Scientist: The target is an LLM class flavin-dependent oxidoreductase from Actinomycetes: MTPGTVLDAVRAYREAFRPSEVLSEPYVLVSADVVVAADDETARRLASPYGRWVLSIRSGHGAIPFPSPDEAAAHRWTDQERELVADRVSTQFAGVPEAVAEKLGALRRATDADELLITTITHRHADRVRSYELLARAWEKQDW

The starting binder is a nanobody: EVQLVESGGGLVQAGGSLRLSCVASGITFNLLLAAWYRQPPGNERDWVATIYRDKANYADSVKGRFTVSRDNAKNTLYLQMNSLEPEDTATYYCWDVLAGIWGQGTLVTVSS

The predicted pose of the binder on its target:
């Protein structure tokens, strides 16, 4: 589901919601594609394959394994390809922990989300685990 | 070099209106998730409004008076401020959230 589709679904759910004994108000879940690292250069590098990976999915031949930054950098982009992935690349949250937490706070404010579902994909599993760890620490420090 | 430049601030009487603009300069700019904040004199920076795609949300103090909008063709974020009150006096900042870039601010002074 693309970010625009998620926002549209949130609106439709809220408008159709009926209170019940279990839920007195609609519950809104918004997902975000996130990569966190200890410094901005590392975060940018870890996030850089995302567009190439999305391209593989949308080209109709099934997802490739998430490339290394070097593998992704070898791809020569056309304007059509950039347009095809722009909506996902432009909505990725990447950076140092405090900055990403602040950006996710803005997403929550815009959508009135009750819960953010954080998804992280990286070439190496250790980087994915580290990203979640760093984000969790920064998130606990934010005043929501 | 990528910069955000706010403009449109100035002196206005209570009850008046102003429209602030935030224009991006540089190579690539996306105002998909963007916000307005303000810093009243001697105070901390306060949230005003946030826009994501075509949906916006506002601080309670400005709901119904302020409207945020975006023109992607011009790489511009707008804040329309109506029914201004002296308490709206502040330096107003725009923030391109996804790019992580803040503008330098534009001063709004509302006189009684």
């Amino acid at each position: 589901m693309t970010p625009g589709t998620v926002l549209d679904a949130v609106r439709a759910y809220r408008e159709a919601f009926r209170p019940s004994e279990v839920l007195s108000e609609p519950y809104v879940l918004v997902s975000a594609d996130v990569v966190v690292a200890a410094d901005d250069e590392t975060a940018r590098r870890l996030a850089s394959p995302y567009g190439r990976w999305v391209l593989s999915i949308r080209s109709g031949h099934g997802a490739i394994p998430f490339p290394s930054p070097d593998e992704a950098a070898a791809h020569r982009w056309t304007d059509q390809e950039r347009e095809l992935v722009a909506d996902r690349v432009s909505t990725q949250f990447a950076g140092v922990p405090e900055a990403v937490a602040e950006k996710l706070g803005a997403l929550r404010r815009a959508t009135d989300a009750d819960e953010l579902l954080i998804t992280t994909i990286t070439h190496r599993h250790a980087d994915r685990v580290r990203s979640y760890e760093l984000l969790a620490r920064a998130w606990e420090k934010q005043d929501w | 070099e990528v910069q955000l430049v706010e403009s449109g601030g100035g002196l206005v009487q209570a009850g008046g209106s102003l429209r602030l603009s935030c224009v991006a300069s540089g190579i690539t700019f996306n105002l998909l998730l963007a916000a307005w904040y303000r810093q009243p004199p001697g105070n901390e920076r306060d949230w005003v409004a946030t826009i994501y795609r075509d949906k916006a949300n506002y601080a309670d103090s400005v709901k119904g008076r302020f409207t945020v909008s975006r023109d992607n063709a011009k790489n511009t974020l707008y804040l329309q401020m109506n029914s201004l009150e002296p308490e709206d006096t502040a330096t107003y900042y725009c923030w391109d959230v996804l790019a992580g870039i803040w503008g330098q601010g534009t001063l709004v002074t509302v006189s009684s």

How does it sit?

Colleague: Every structure and binding outcome here is computed rather than measured. Numbering runs sequentially along each chain, without an antibody scheme. The binder's Leu33, Thr50, Tyr52, Trp95 and Val97 cover a target helix around Lys103, Ala106 and Leu107. Its framework residues Tyr37 and Trp47 meet target Arg109, while its Leu32 and Leu98 reach the neighbouring patch around target Thr91 and Phe93.

Scientist: In CDR2, Asn57 touches target Ala110 and hydrogen-bonds to Asp112 and the Arg109 backbone. Suppose someone swapped in Asn57His. Would that be an upgrade for binding?

Colleague: No, a large predicted downgrade. The variant has no reliable placement. The bulkier ring probably cannot reproduce the amide's hydrogen bonds at the helix end.

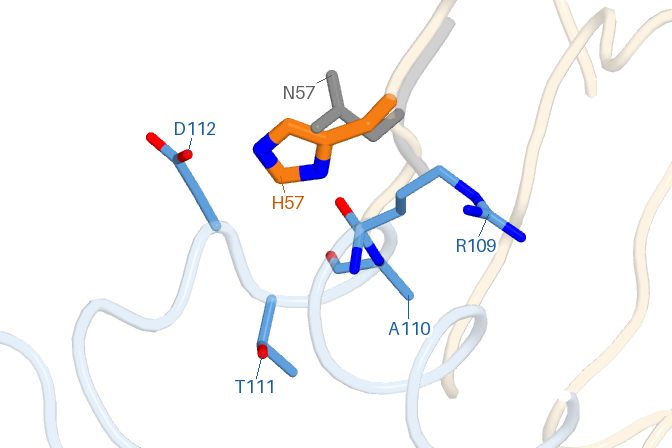
Asn57His, with the old side chain gray, the new one orange, and target Arg109, Ala110 and Asp112 blue. The close-ups each come from a single predicted structure, whose polar contacts are dashed; only those that persist from model to model count as bonds in the text.

Scientist: In CDR3, Leu98 rests against target Thr91 and Phe93, and its backbone hydrogen-bonds to Lys103. Quick sanity check on Leu98Phe: gain, loss, or wash?

Colleague: A predicted gain, so this becomes the parent. The ring spans target Thr91, Gln92 and Phe93. Its broader aromatic surface seems to outweigh losing both the backbone bond and binder Leu32's contact with Thr91.

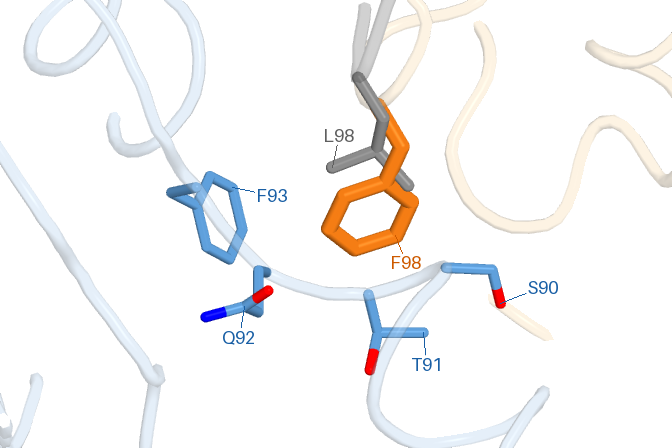
Leu98Phe beside target Thr91, Gln92 and Phe93.

Scientist: In CDR2, Arg53 has no consistent partner, and Lys55 grazes target Ala110 and Thr111. Does Arg53Tyr + Lys55Ala reduce the binder's hold?

Colleague: No, the predicted hold is about the same, and the parent stays. The tyrosine reaches target Pro3 and Gly4, and the alanine meets Leu7. The added contacts bring no clear net benefit.

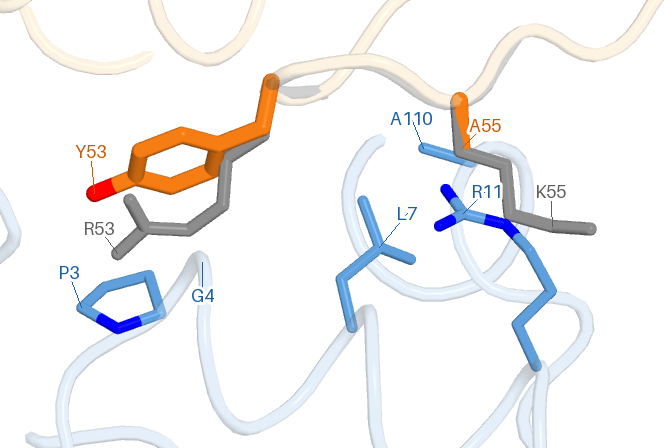
Arg53Tyr + Lys55Ala near target Pro3, Gly4 and Leu7, with the parent overlaid on the new pose.

Scientist: Binder Ala56 only brushes target Ala110. Changing it along with the unengaged Arg53, does Arg53Tyr + Ala56Thr bind more tightly than the parent?

Colleague: No, less tightly in the prediction. The tyrosine contacts target Pro3, Gly4 and Leu7 and hydrogen-bonds to the Gly4 backbone, while the threonine finds no lasting partner. Binder Tyr52 gains target Ala110, but binder Leu33 loses Phe93, which may be the costlier shift.

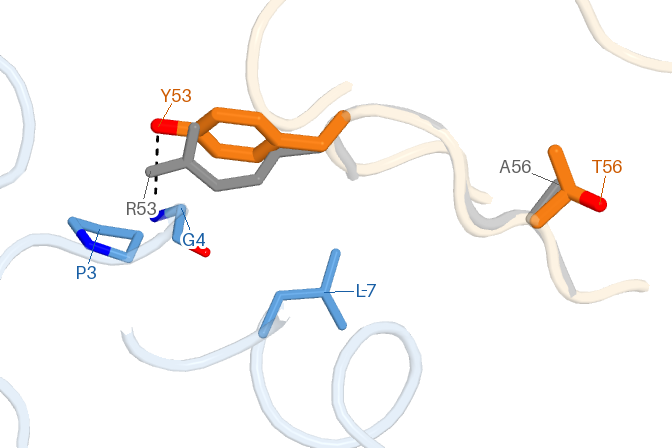
Arg53Tyr + Ala56Thr near target Pro3, Gly4 and Leu7, with the parent overlaid on the new pose.

Scientist: Binder Asp54 has no stable contact, and Lys55 only skims target Ala110 and Thr111. Is Asp54Glu + Lys55Ala worth pursuing?

Colleague: Not for binding, which is predicted to be essentially unchanged. The glutamate remains unengaged and the alanine grazes target Ala110. Binder Asn30 gains a hydrogen bond to the target's Ser90 backbone, while binder Asn57 loses its bond to Asp112, perhaps an even trade.

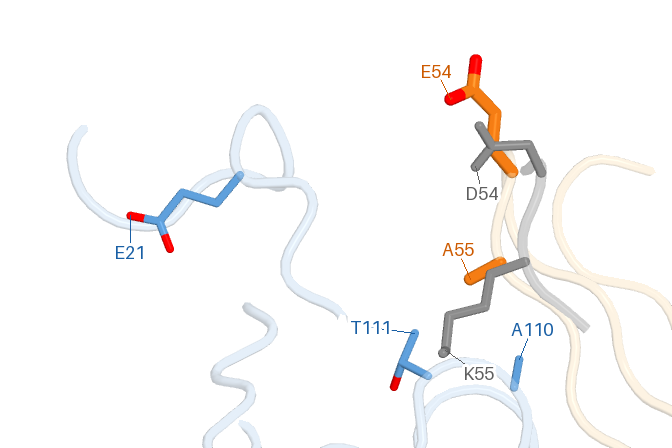
Asp54Glu + Lys55Ala with target Glu21, Ala110 and Thr111.

Scientist: The parent's Tyr52, in CDR2, lies against target Leu107 and Thr111. Would swapping in Tyr52Lys be an upgrade?

Colleague: No, a steep computed downgrade, with no dependable binding arrangement. A flexible, charged chain is probably a poor substitute for a ring covering the target's hydrophobic Leu107.

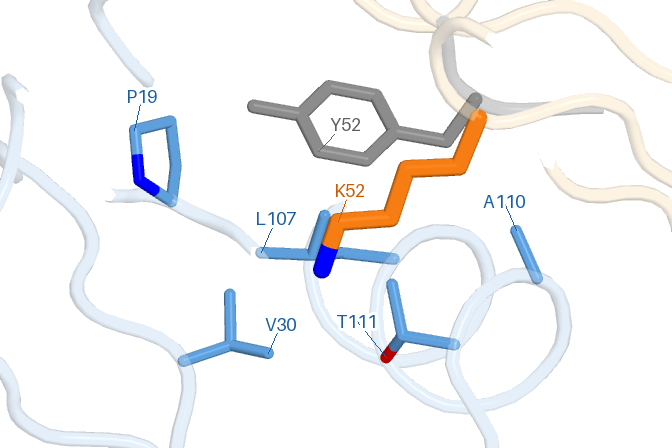
Tyr52Lys overlaid on the parent's pose, near target Leu107, Ala110 and Thr111.

Scientist: Binder Phe98 covers target Thr91, Gln92 and Phe93. Phe98Met: gain, loss, or wash?

Colleague: A predicted loss. Methionine keeps target Thr91 and Phe93 and restores the backbone bond to Lys103, but gives up Gln92, and binder Trp95 loses its Lys103 contact. As with leucine, that bond apparently cannot make up for the missing ring.

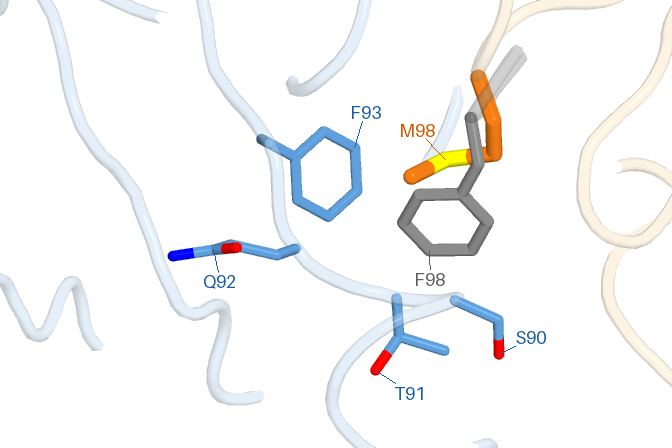
Phe98Met beside target Thr91, Gln92 and Phe93.

Scientist: In CDR3, Val97 nestles against target Lys103 and Ala106. Does Val97Asp weaken the hold?

Colleague: Yes, the expected hold is greatly reduced, and the binder's placement becomes uncertain. Despite the nearby lysine, burying a carboxylate against target Ala106 probably costs more than charge pairing could repay.

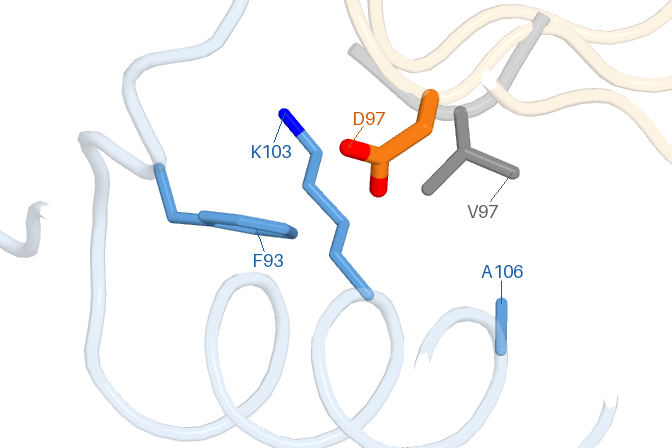
Val97Asp overlaid on the parent's pose, near target Phe93, Lys103 and Ala106.

Scientist: Neither Arg53 nor Asp54 in the parent steadily touches the target. Does Arg53Tyr + Asp54Glu bind more tightly?

Colleague: No, less tightly, as modelled. The tyrosine again meets target Pro3, Gly4 and Leu7 and bonds to the Gly4 backbone, while the glutamate stays free. Binder Tyr52 gains target Ala110, and binder Lys55 forms a salt bridge with Asp112. Yet binder Leu33 again loses target Phe93, suggesting that this central contact matters more than those additions.

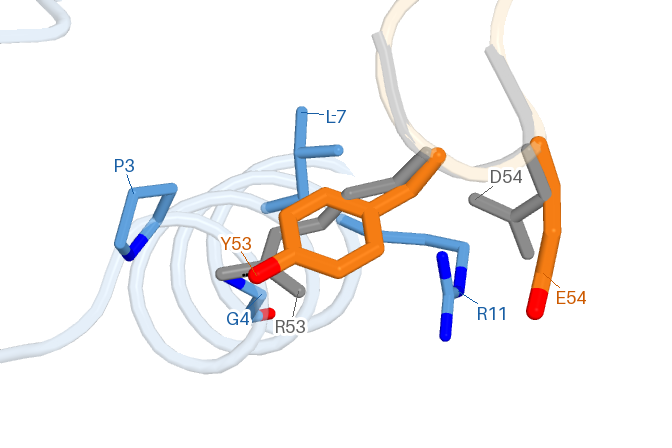
Arg53Tyr + Asp54Glu near target Pro3, Gly4, Leu7 and Arg11, with the parent overlaid on the new pose.

Scientist: Back at binder Val97, against target Lys103 and Ala106, is Val97Leu worth pursuing?

Colleague: No, it is predicted to bind far worse, without a trustworthy pose. Leucine is still hydrophobic, so the likely problem is shape: it is longer and branches farther from the backbone.

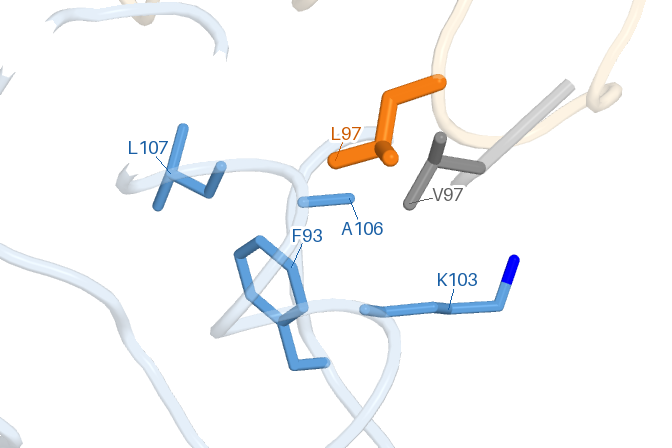
Val97Leu with target Lys103, Ala106 and Leu107.

Scientist: In CDR1, Asn30 just brushes target Ser90, and binder Arg53 still lacks a partner. Suppose someone swapped in Asn30Gly + Arg53Tyr. An upgrade?

Colleague: Yes, a predicted upgrade, and the new parent, with Phe98 retained. The glycine makes no stable contact. The tyrosine lies against target Pro3, Gly4 and Leu7 and bonds to the Gly4 backbone, and this time binder Leu33 keeps target Phe93. Glycine may let CDR1 adjust so that both patches fit, but neither change can be credited alone.

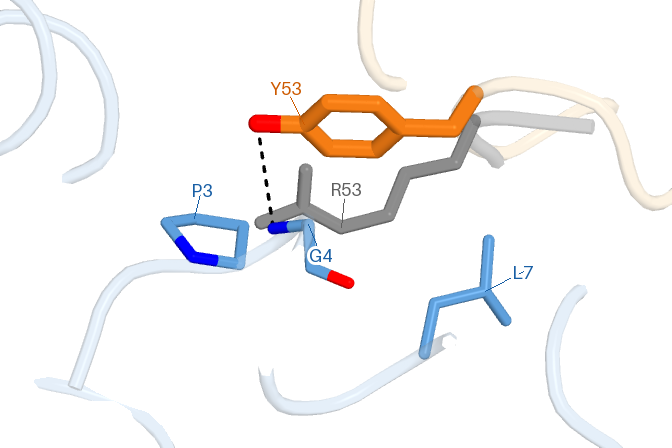
Arg53Tyr near target Pro3, Gly4 and Leu7, with the previous parent overlaid on the new pose.

Scientist: Leu33, in CDR1, now contacts target Phe93, Ala106 and Leu107. Quick check on Leu33Glu: gain, loss, or wash?

Colleague: A large predicted loss, and no convincing pose emerges. Those target side chains are all nonpolar, so glutamate would probably shed water with nothing to balance its charge.

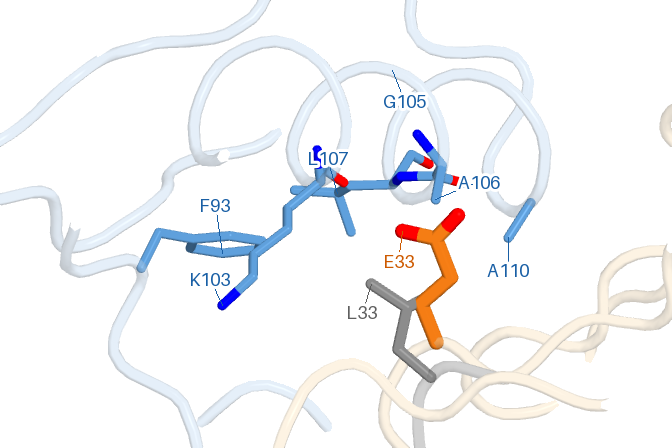
Leu33Glu overlaid on the parent's pose, near target Phe93, Ala106 and Leu107.

Scientist: Binder Val97 still sits against target Lys103 and Ala106. Does Val97Tyr reduce the hold?

Colleague: Yes, the computed hold drops sharply, leaving the placement unresolved. With aspartate and leucine also faring badly, this looks like a snug site for a small nonpolar side chain.

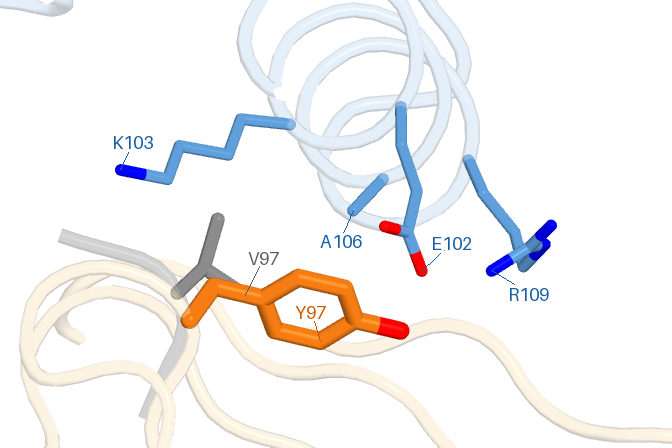
Val97Tyr with target Glu102, Lys103, Ala106 and Arg109.

Scientist: In CDR3, Gly100 makes only glancing contact with target Lys103. Does Gly100Lys bind more tightly than the parent?

Colleague: No, far less tightly by prediction, with no reliable pose to inspect. The new charge may repel target Lys103, or the loop may need glycine's small size and backbone freedom.

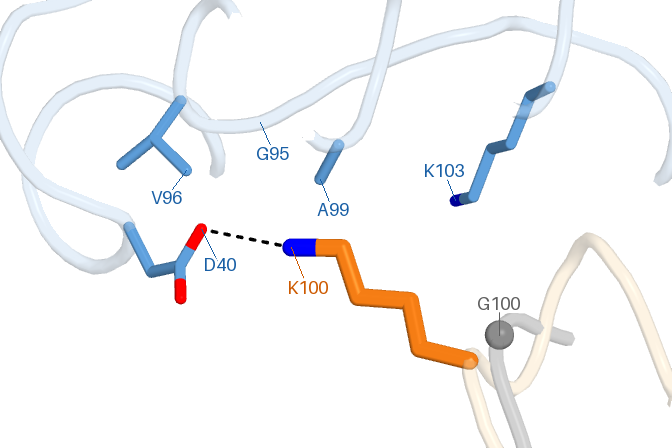
Gly100Lys with target Val96, Ala99 and Lys103.

Scientist: In this parent, Phe98 rests on target Thr91 and Phe93. Is Phe98Gly worth pursuing?

Colleague: No, its predicted binding is far worse. Glycine merely skims target Ser90, Gln92, Phe93 and Lys103. Binder Thr28 gains target Ala86, but binder Phe29 loses Ser90 and binder Leu33 loses Ala106. Removing the ring probably leaves a gap and unsettles CDR1's packing too.

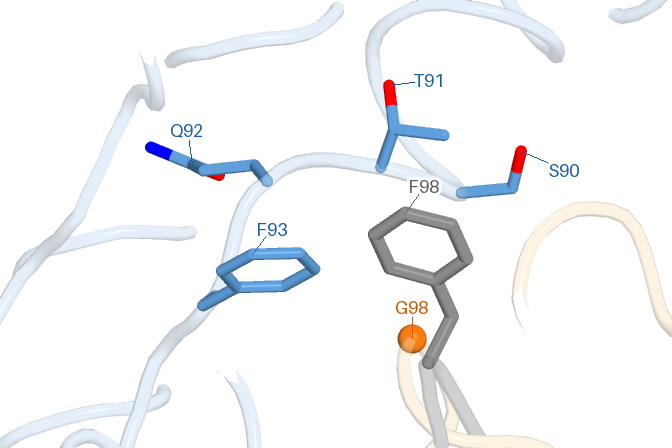
Phe98Gly beside target Ser90, Thr91, Gln92 and Phe93.

Scientist: Binder Leu33 touches target Phe93, Ala106 and Leu107, while Thr50 in CDR2 touches Ala106 and Ala110. Would Leu33Ile + Thr50Arg be an upgrade?

Colleague: No, a major predicted downgrade, with no settled placement. Arginine may be too large to face those alanines, or isoleucine's branching may spoil the fit. The pair doesn't separate these possibilities.

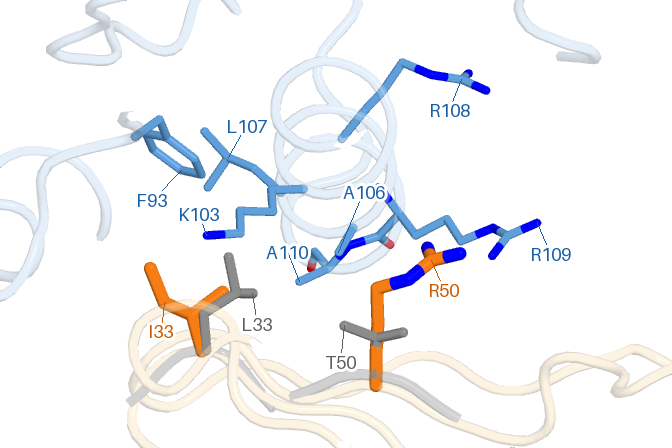
Leu33Ile + Thr50Arg overlaid on the parent's pose, near target Phe93, Ala106, Leu107 and Ala110.

Scientist: Binder Tyr53 covers target Pro3, Gly4 and Leu7 and bonds to the Gly4 backbone, while binder Phe98 covers Thr91 and Phe93. Tyr53Arg + Phe98Leu restores both starting residues: gain, loss, or wash?

Colleague: A predicted loss. Arginine only grazes target Leu7, while leucine keeps Thr91 and Phe93. Binder Phe29 also loses target Ala86 and Asp87. That is consistent with both rings helping, though their shares can't be separated here.

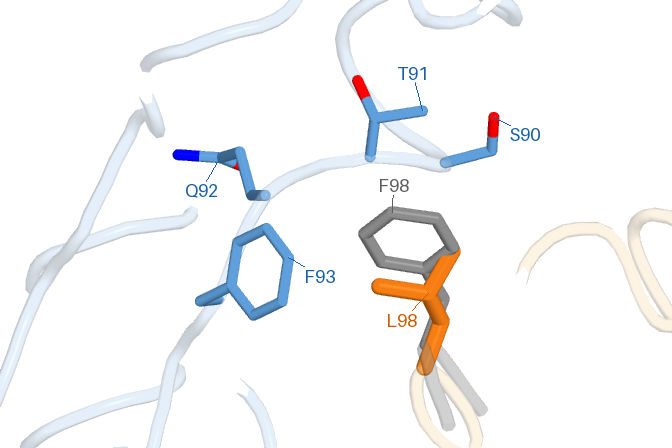
Phe98Leu beside target Thr91 and Phe93.

Scientist: Binder Tyr52 now touches target Pro3, Leu7, Leu107 and Thr111. Does Tyr52Pro weaken the hold?

Colleague: Yes, the modelled hold is much weaker, and the pose is uncertain. Proline probably cannot bridge those two helical stretches as tyrosine does, and it may distort CDR2.

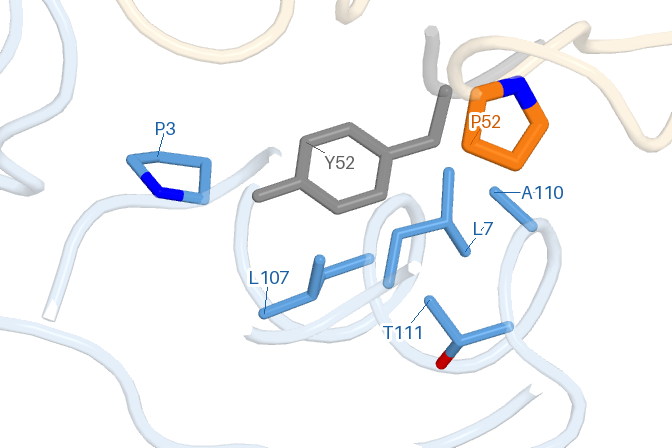
Tyr52Pro overlaid on the parent's pose, near target Pro3, Leu7, Leu107 and Thr111.

Scientist: Which design comes out best overall?

Colleague: The one carrying Asn30Gly + Arg53Tyr + Leu98Phe. It is predicted to bind far better than the start, with moderate confidence in its interface: EVQLVESGGGLVQAGGSLRLSCVASGITFGLLLAAWYRQPPGNERDWVATIYYDKANYADSVKGRFTVSRDNAKNTLYLQMNSLEPEDTATYYCWDVFAGIWGQGTLVTVSS

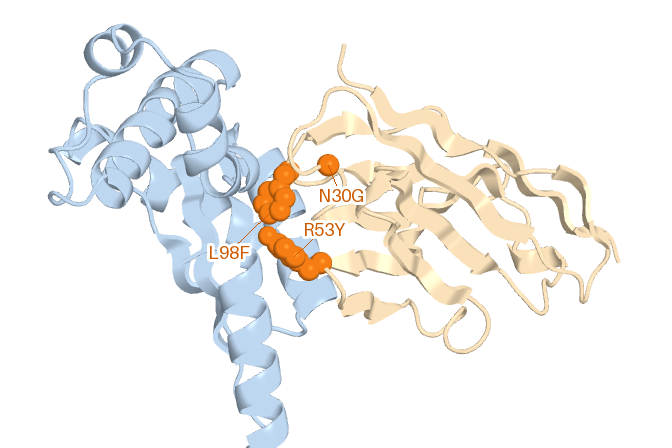
The final complex, with the target pale blue, the binder pale orange, and side chains that differ from the start as orange spheres.

Scientist: So what does this target want from a binder?

Colleague: The predictions favor a closely fitted, largely nonpolar centre over target Phe93, Ala106 and Leu107. On the binder, that means hydrophobic Leu33, compact Val97, and aromatic rings at 52 and 98, with Thr50 and Trp95 alongside.

Around that centre, they favor keeping binder Asn57's amide for hydrogen bonds to target Arg109 and Asp112, and pairing binder Gly30 with Tyr53, which reaches the target's N-terminal helix. The final model also has binder Tyr37 and Trp47 on target Arg109, binder Phe29 on target Ala86, Asp87 and Ser90, and salt bridges from binder Asp54 and Lys55 to target Arg11 and Asp112, respectively. That lysine does sit near the like charge of target Arg14.

The predictions argue against charges at binder positions 33, 52, 97 and 100, extra bulk at 97, losing the ring at 52 or 98, and gaining peripheral contacts at the expense of binder Leu33's packing against target Phe93.